A tryptophan just after the N-terminal methionine is the landmark of this site on the target, a DUF2493 domain-containing protein from Clostridiales Family XVII Incertae Sedis. Around it lie a proline-rich loop and a scatter of aspartates and arginines. The binder is an antibody Fv. Every structure and outcome here is a computed prediction, unverified by experiment.

Target sequence: MWRIIICGSRHWTDPAPIARVIQALPPDTVVITGGAPGADALAHRLALQRGLRTGVFPAAWATEGRRAGPLRNQRMLEAGADAVYAFRCPGASPGTDHMVRIARAAHVPVRVITPDLPEPQGDTPLTAR

Starting design: VH: EVQLVESGAEVKKPGSSVKVSCKASGGDFSDQDISWVRQAPGQGLEWMGRILTIFDLARYAQKFQGRVTITADESTSTAYMELSSLRSEDTAVYYCARLDSQRDILGFDYWGQGTTVTVSS VL: QSALTQPASVSGSLGQSVTISCTGTSSEIGNYDYGSWYQQHPGKAPNLMIYDTVRASGVSNRFSGSKSGNTASLTISGLQAEDEADYYCSSSTKNNNYVFGGGTKLTVL

In silico complex, binder last:
Amino acid sequence: MWRIIICGSRHWTDPAPIARVIQALPPDTVVITGGAPGADALAHRLALQRGLRTGVFPAAWATEGRRAGPLRNQRMLEAGADAVYAFRCPGASPGTDHMVRIARAAHVPVRVITPDLPEPQGDTPLTAR
Amino acid sequence: EVQLVESGAEVKKPGSSVKVSCKASGGDFSDQDISWVRQAPGQGLEWMGRILTIFDLARYAQKFQGRVTITADESTSTAYMELSSLRSEDTAVYYCARLDSQRDILGFDYWGQGTTVTVSS
Amino acid sequence: QSALTQPASVSGSLGQSVTISCTGTSSEIGNYDYGSWYQQHPGKAPNLMIYDTVRASGVSNRFSGSKSGNTASLTISGLQAEDEADYYCSSSTKNNNYVFGGGTKLTVL
Repeated sequence: MWRIIICGSRHWTDPAPIARVIQALPPDTVVITGGAPGADALAHRLALQRGLRTGVFPAAWATEGRRAGPLRNQRMLEAGADAVYAFRCPGASPGTDHMVRIARAAHVPVRVITPDLPEPQGDTPLTAR
Repeated sequence: EVQLVESGAEVKKPGSSVKVSCKASGGDFSDQDISWVRQAPGQGLEWMGRILTIFDLARYAQKFQGRVTITADESTSTAYMELSSLRSEDTAVYYCARLDSQRDILGFDYWGQGTTVTVSS
Repeated sequence: QSALTQPASVSGSLGQSVTISCTGTSSEIGNYDYGSWYQQHPGKAPNLMIYDTVRASGVSNRFSGSKSGNTASLTISGLQAEDEADYYCSSSTKNNNYVFGGGTKLTVL
């Protein structure tokens, strides 16, 4: 059974890129999330809709304070992970960046996915091609 | 439709290595889960290992750990299995097989035609 | 030394039914225990018949799969001569591996 961490920015709102990843996963996959808003919540919901097994690692803010996010990411990785998908918005995303750093330091493969950007209007001469 | 086409038969000496290829067509190779399964003459099926192509991430059966290497090349849609330190008991037909993630089938729905590897002195 | 145990052979007469068993252990199969079944004719690659008790596309309704506890079963009704083949069960394991049963030779009498 593959164990795949899916994490990302709290401000990630578009379910479509996450759904594409989840639909491409092997059917014997466990999707591991941190329980945060945004990418984590979308990934958990979409994995359940596909019928995949899930694991949720919520941050223990009440007992761990400001360290709860990083400690939770460490617990996710230490429980066993084969790979990480990180759905990262532009700007500050310290929880996502922490997960990417510790996964790479542990030699766990990481794929970072950014939001789609609108195509520029009127300065793309596609019809000339 | 998906097809898996394997490389041709090979005759090898003990102690050498063999590398079998499995070319996929009719699908997106980047999201595939490819396994290698062998069958010695008159014997059963034996799972050797798998690769998740998007991460280049392989897993091996304990029996083959240290002798088998499974890789993938996305640019040619080809998976490879290399078996080293060959012995006569490695004489077998070697199949590649695929899990179909798009239909949630928990079984090998697509098989290559098999590659016969003969190890003899 | 498969973690999945099958009988070495079974036989049945034309038109009868046979059942092939496949028994695993929870310690090797883990928390995800299901039966997939393959038919193999001589000189050919295996063909998926049943996955997680569901009949694969294009497989005759004479083939059915079931499971109870650590045992999966393949039942073939209305036996025909072309059903004479080797049959393998398979399952996933705790370490992202797969395992096949030792195989069962079906003889149609």

Binder residues carry H: or L: for the heavy or light chain, and target residues have no prefix. Numbering is sequential along each chain. At the start, the tryptophan, W2, is surrounded by H:D33, H:R50, H:L52, H:L57 and H:R59. Each mutant is built on and compared with the incumbent, the best design so far.

## Mutant 1: H:R50I, H:D104W, L:Y32R

Predicted binding after H:R50I, H:D104W and L:Y32R is reduced. In the incumbent, H:R50 lies against W2 and pairs with D28, H:D104 pairs with the target's R50, and L:Y32 has no stable contact. The mutant cannot be placed reliably on the target. Replacing salt-bridging residues with hydrophobic ones is a plausible cause, and the starting design stays.

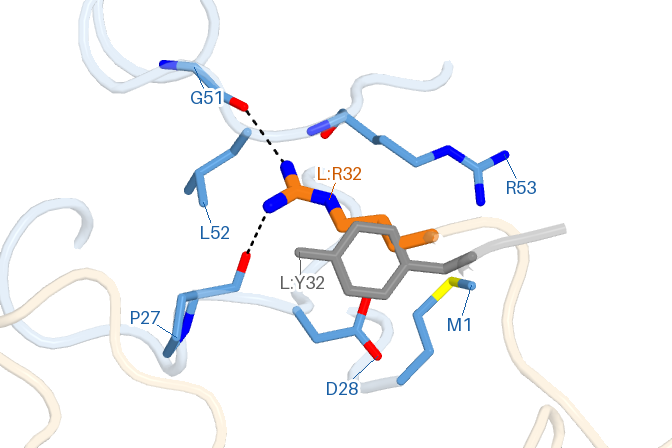
L:Y32R near M1, D28 and R53, with the old side chain in gray, the new one in orange and target residues in blue. Only one of the repeated predictions is pictured each time, with dashes for its possible hydrogen bonds; the text goes by what most predictions agree on, which may be fewer bonds.

## Mutant 2: L:N96D

When L:N96D is introduced, the modelled complex is much tighter. The asparagine in CDR-L3 rests on M1 and hydrogen bonds to its backbone. The aspartate keeps the packing and bonds backbone to backbone, while H:R59 gains its own hydrogen bond to the M1 backbone. The benefit may come from a better seating of the target's N-terminus. This mutant becomes the incumbent.

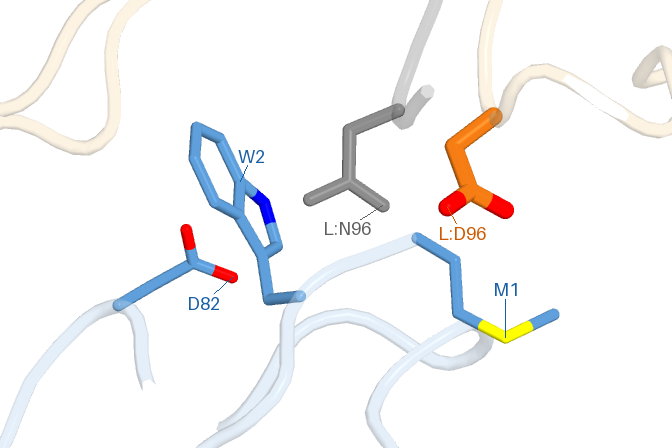
L:N96D with M1, W2 and D82.

## Mutant 3: H:I54D, H:L57R

After H:I54D and H:L57R, the binder is expected to bind far more loosely. Within CDR-H2, H:I54 makes a backbone hydrogen bond to R111, and H:L57 touches W2 and D82. The new charges look complementary to R111 and D82, yet no dependable complex emerges. A nearby opposite charge may not repay the loss of a hydrophobic side chain.

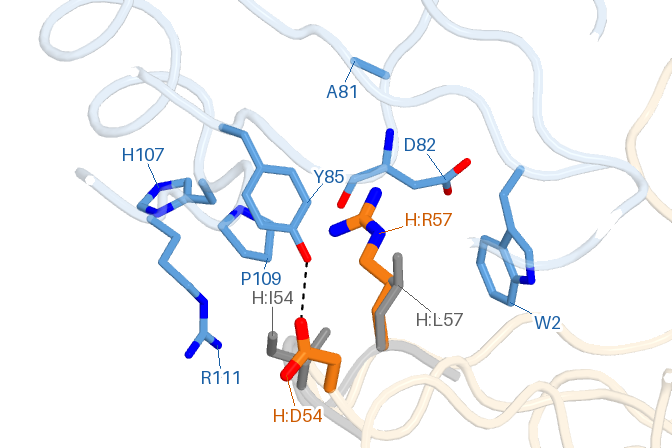
H:L57R and H:I54D with W2, D82 and R111.

## Mutant 4: H:L57Q, H:S101E, L:D33S

Consider H:L57Q, H:S101E and L:D33S, which together greatly worsen predicted binding. Beforehand, H:L57 meets W2 and D82, L:D33 grazes R53, and H:S101 hydrogen bonds to the A24 backbone and, through its own backbone, to target R50. Glutamate may be too long for the serine's niche, but the new contacts are uncertain and the substitutions cannot be separated.

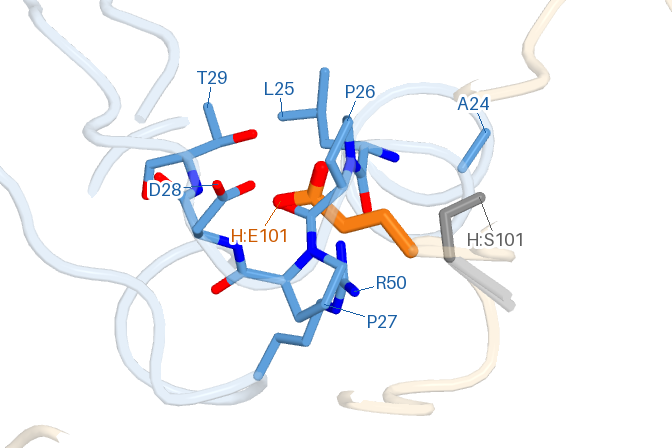
H:S101E overlaid on the incumbent's pose, near A24, P27 and target R50.

## Mutant 5: H:D33Y, H:I54D

The pair H:D33Y and H:I54D is computed to be strongly unfavorable for binding. H:D33 hydrogen bonds to W2 and rests on P26, close to the like charge of D28. Tyrosine would relieve that repulsion but might crowd the site, while H:I54D again puts a charge in place of a hydrocarbon by R111. With no trustworthy bound arrangement, either could be responsible.

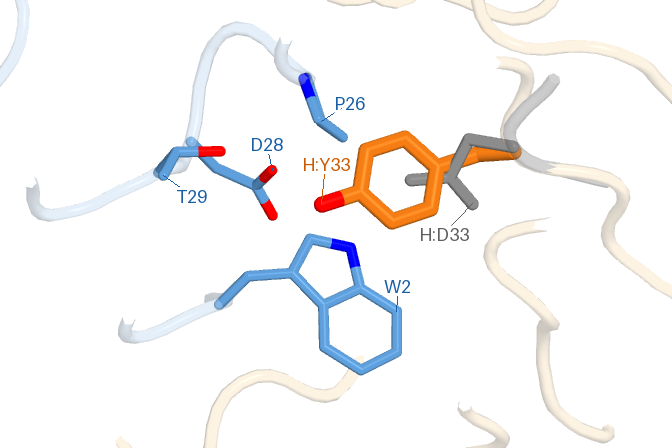
H:D33Y superimposed on the incumbent's pose, beside W2, P26 and D28.

## Mutant 6: H:Q102W, H:D104E

Predicted binding after H:Q102W and H:D104E is sharply reduced. In CDR-H3, H:Q102 only brushes Q23 and A24, whereas H:D104 lies against target R50 in a salt bridge. The mutant's placement is unresolved. The indole may be too bulky, or glutamate's extra methylene may misalign the bridge despite preserving the charge.

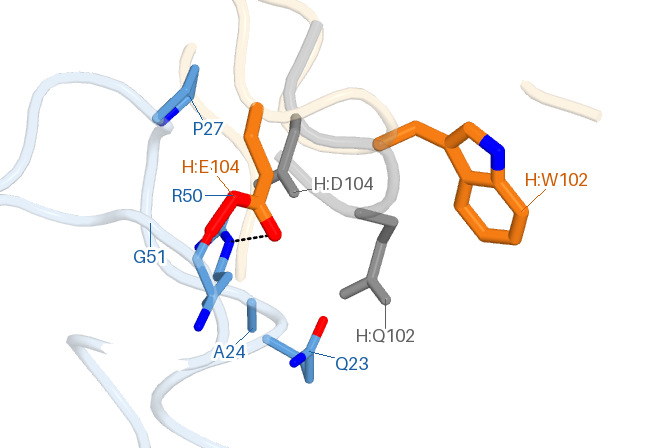
H:D104E and H:Q102W with Q23, A24 and target R50.

## Mutant 7: H:T53V, H:L57T

When H:T53V and H:L57T are introduced, the complex is predicted to be much tighter. Neither H:T53 nor H:V53 steadily touches the target. H:T57 keeps the leucine's contact with W2 but releases D82. Elsewhere, H:D33 now packs against W2, H:F55 against V84 and L:D96 against R3, although H:R59 loses its bond to M1.

These scattered changes suggest that CDR-H2 settles into a closer fit, with neither substitution tested alone. Both pass into the new incumbent, alongside L:N96D.

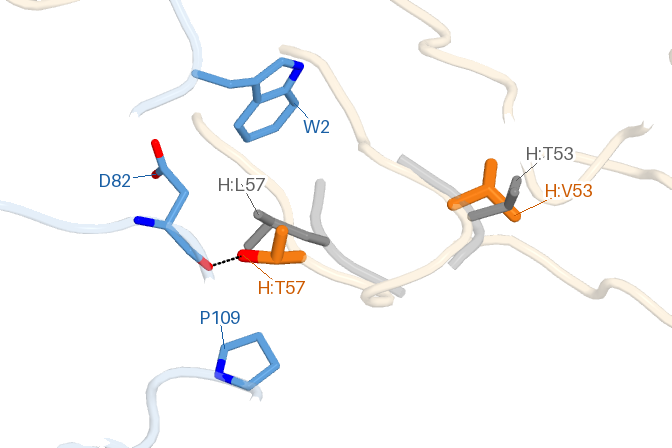
H:L57T and H:T53V with W2, D82 and P109.

## Mutant 8: H:D33G, H:D100P, H:S101D

After H:D33G, H:D100P and H:S101D, the binder is expected to hold far more weakly. Glycine removes the side chain at a position that engages W2 and P26. H:D100 and H:S101 only skim the region around P27, but proline restricts the backbone and could reshape CDR-H3. These remain inferences, since the mutant finds no well-defined position on the target.

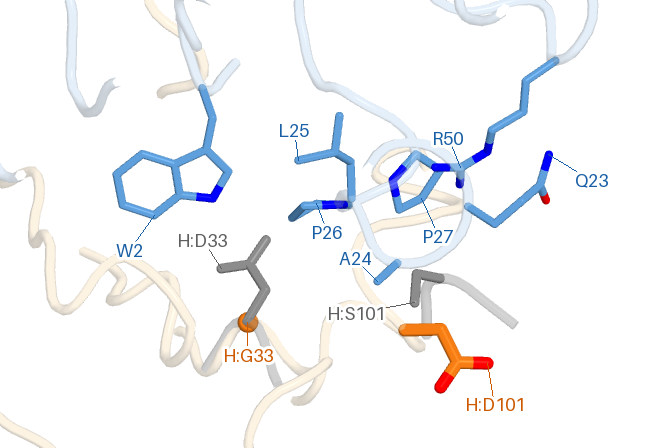
H:S101D and H:D33G laid over the incumbent's pose, with W2, A24, P26 and P27.

## Mutant 9: L:Y32L, L:G35V, L:D96N

Consider L:Y32L, L:G35V and L:D96N, which together improve predicted binding. The CDR-L1 positions have no persistent target contact before or after. The restored L:N96 keeps the backbone bond and packing with M1 but leaves R3. New packing joins L:Y34 to M1, H:L99 to D28 and H:D31 to A24, while H:D33 loses its hydrogen bond to W2.

Because aspartate beats asparagine in mutant 2, the gain plausibly arises indirectly from CDR-L1, though nothing isolates it. All three substitutions are carried forward.

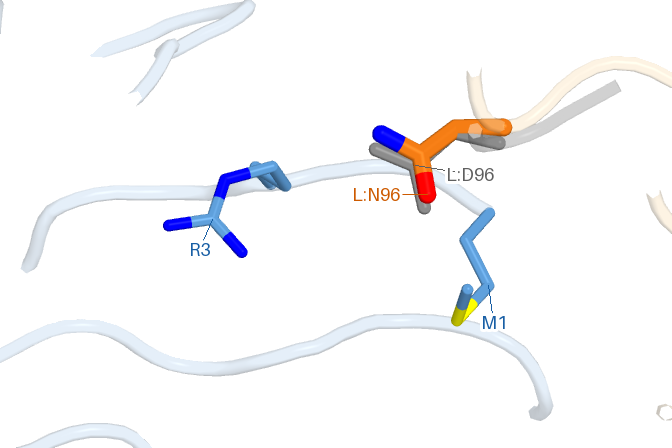
L:D96N with M1 and R3.

## Mutant 10: H:L52I, L:Y34D

Combining H:L52I with L:Y34D is predicted to be highly unfavorable for binding. H:L52 sits against W2 and P26. L:Y34 spreads across M1, D28 and R53 and hydrogen bonds to R53. Isoleucine moves a branch point, and aspartate discards a broad ring. Either could spoil the fit, but the mutant's complex is too uncertain to show how.

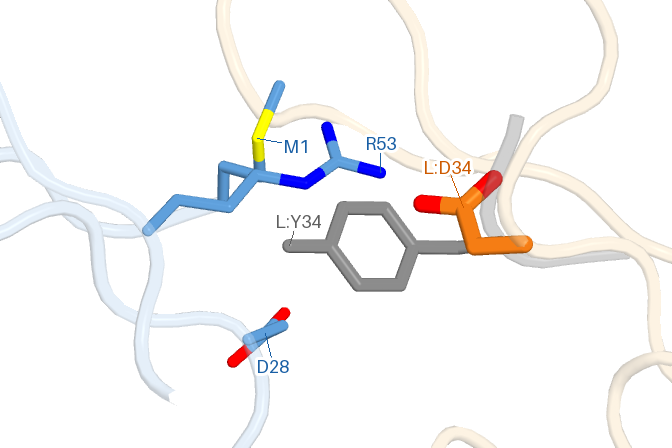
L:Y34D placed on the incumbent's pose, with M1, D28 and R53.

## Mutant 11: H:T57I, H:S101Y, L:Y98F

Modelled binding after H:T57I, H:S101Y and L:Y98F is greatly reduced. H:I57 reaches D82 as well as W2, as leucine does. H:Y101 keeps the backbone bond to target R50 and adds packing from A24 through P27. However, L:F98 lacks the hydroxyl and loses the tyrosine's hydrogen bond to D28, H:L99 leaves P27 and D28, and L:N96 bonds differently to M1. The added packing apparently fails to offset the losses around D28.

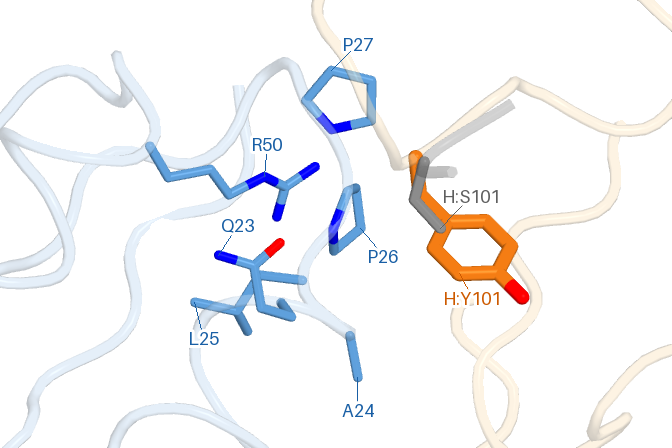
H:S101Y with A24, L25, P26, P27 and target R50.

## Mutant 12: L:Y34D

When L:Y34D is introduced alone, the computed complex is much weaker. The aspartate retains none of the tyrosine's contacts with M1, D28 and R53, and H:L99 also slips off D28. New hydrogen bonds elsewhere, to W2 and the backbones of A24 and M1, do not compensate. This substitution could therefore account for mutant 10 by itself, leaving the effect of H:L52I open.

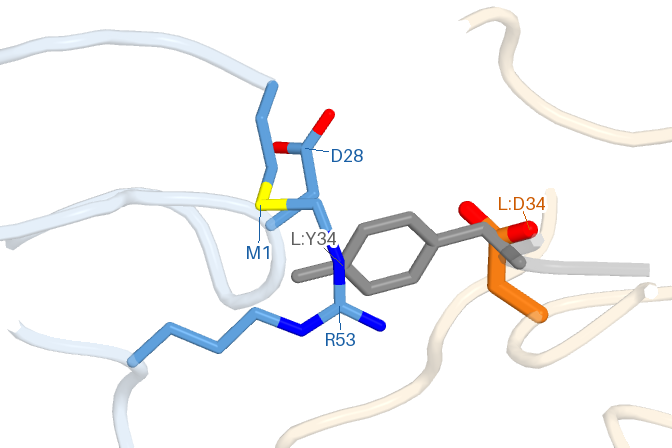
L:Y34D beside M1, D28 and R53.

## Mutant 13: H:I54D, H:R59V

After H:I54D and H:R59V, the binder is predicted to bind much more loosely. In the incumbent, H:I54 leans on R111, and H:R59 both flanks W2 and forms a salt bridge with D82. Valine offers neither arginine's reach nor its charge. No convincing complex results, as with the other mutants containing H:I54D, although that substitution always has company.

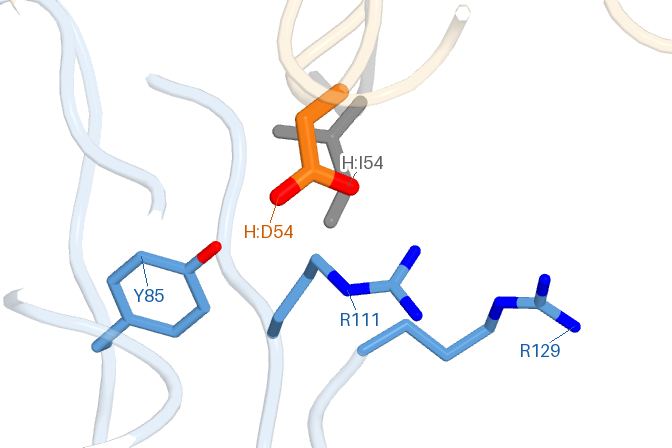
H:I54D mapped onto the incumbent's pose, near Y85, R111 and R129.

## Mutant 14: H:D31S, H:L106T

Consider H:D31S and H:L106T, which worsen predicted binding. H:D31 rests against A24, which serine scarcely reaches. H:L106 covers P27 and D28, whereas threonine retains only P27. H:D33 recovers its hydrogen bond to W2, but the packing surrendered by the shorter side chains seems to matter more.

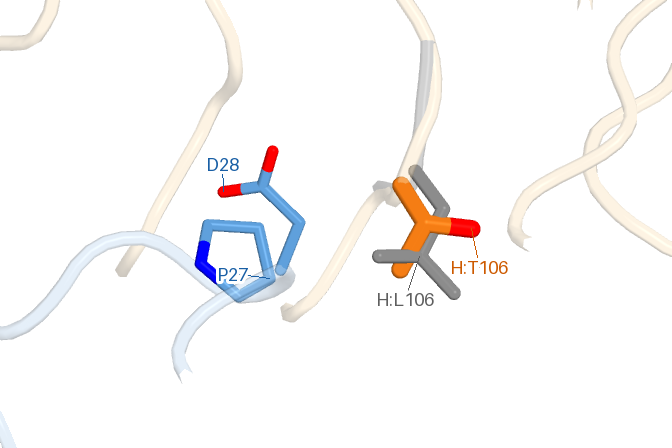
H:L106T with P27 and D28.

## Mutant 15: L:Y34Q

L:Y34Q is computed to be very unfavorable for binding. Like aspartate, glutamine fails to keep hold of M1, D28 or R53, and H:D33 again regains its bond to W2. Since glutamine is neutral, repulsion from D28 cannot explain both results. The likelier common cause is loss of the tyrosine's broad ring and its hydrogen bond to R53.

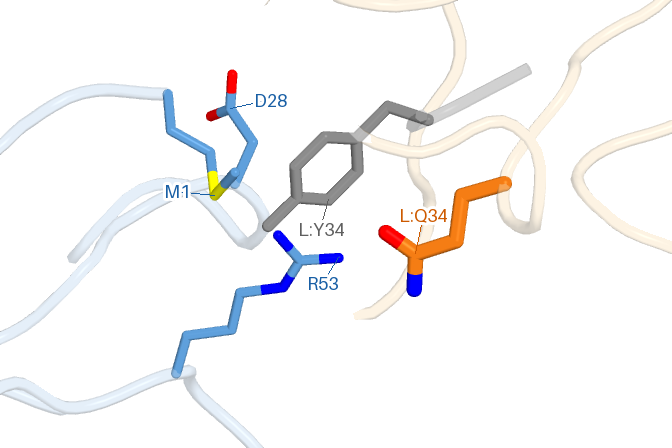
L:Y34Q with M1, D28 and R53.

## Mutant 16: H:R59M, H:D100M, L:N96I

Expected binding after H:R59M, H:D100M and L:N96I is much reduced. H:M59 preserves packing with W2 but cannot form the D82 salt bridge. H:M100, like the aspartate, hardly meets P27. L:I96 loses the asparagine's hold on M1, L:Y34 also leaves M1, and H:L99 withdraws from P27 and D28. The lost charge pair and the loosened N-terminus probably both contribute.

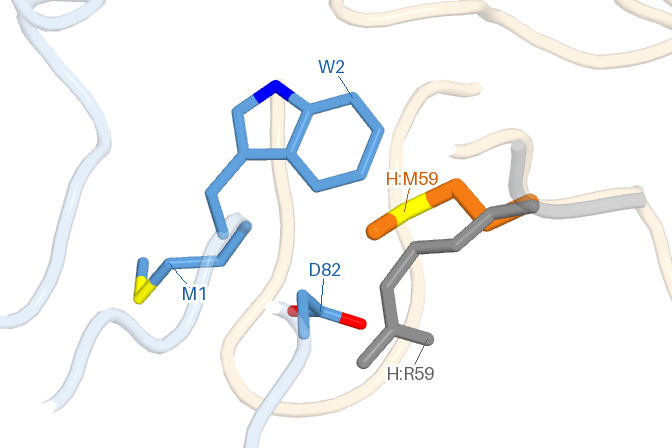
H:R59M with M1, W2 and D82.

## Mutant 17: H:D31E, H:I54L

When H:D31E and H:I54L are introduced, the modelled complex is far weaker. The original residues contact A24 and R111 respectively, and the mutant has no reliable bound geometry. Both substitutions are conservative, and the contacts do not explain so large a loss.

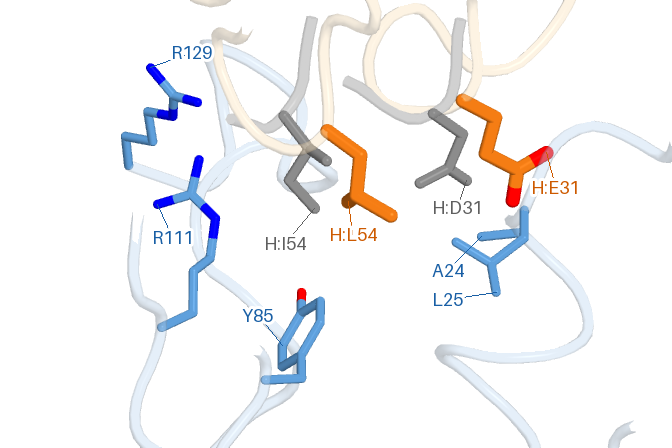
H:I54L and H:D31E with A24, Y85 and R111.

## What the target asks of a binder

The best design is mutant 9, predicted to bind far better than the start. It carries H:T53V, H:L57T, L:Y32L and L:G35V, with L:N96 restored.

Final sequence: VH: EVQLVESGAEVKKPGSSVKVSCKASGGDFSDQDISWVRQAPGQGLEWMGRILVIFDTARYAQKFQGRVTITADESTSTAYMELSSLRSEDTAVYYCARLDSQRDILGFDYWGQGTTVTVSS VL: QSALTQPASVSGSLGQSVTISCTGTSSEIGNLDYVSWYQQHPGKAPNLMIYDTVRASGVSNRFSGSKSGNTASLTISGLQAEDEADYYCSSSTKNNNYVFGGGTKLTVL

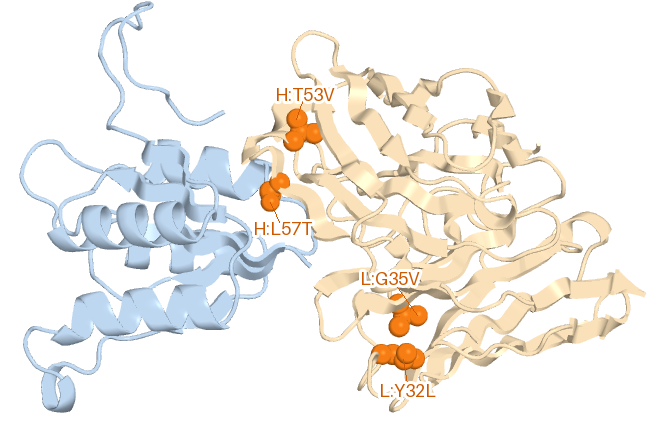
The whole final complex, with the target in pale blue, the binder in pale orange and side chains that differ from the start as orange spheres.

The predictions favor enclosing W2 with H:R50, H:L52, a compact H:T57 and H:R59. The arginines do double duty, packing against the tryptophan while pairing with D28 and D82. Next door, the favored side chains are hydrophobic: H:I54 against R111, and aromatic H:F55 across A83, V84, Y85, P109 and R111.

At P27 and D28, they favor the leucines H:L99 and H:L106, with L:Y98 hydrogen bonding to D28. The aspartates H:D104 and L:D33 answer the target's R50 and R53. The clearest evidence supports tyrosine at L:Y34, spanning M1, D28 and R53. Either asparagine or aspartate at L:96 can hold M1, with aspartate ahead in the only direct comparison. Positions without direct contact also deserve attention, since they may shape the loops.

The predictions argue against replacing L:Y34 with a smaller polar residue. Less directly, because the substitutions come in groups, they discourage removing salt bridges, putting a charge at H:I54, enlarging H:S101 and trimming H:L106.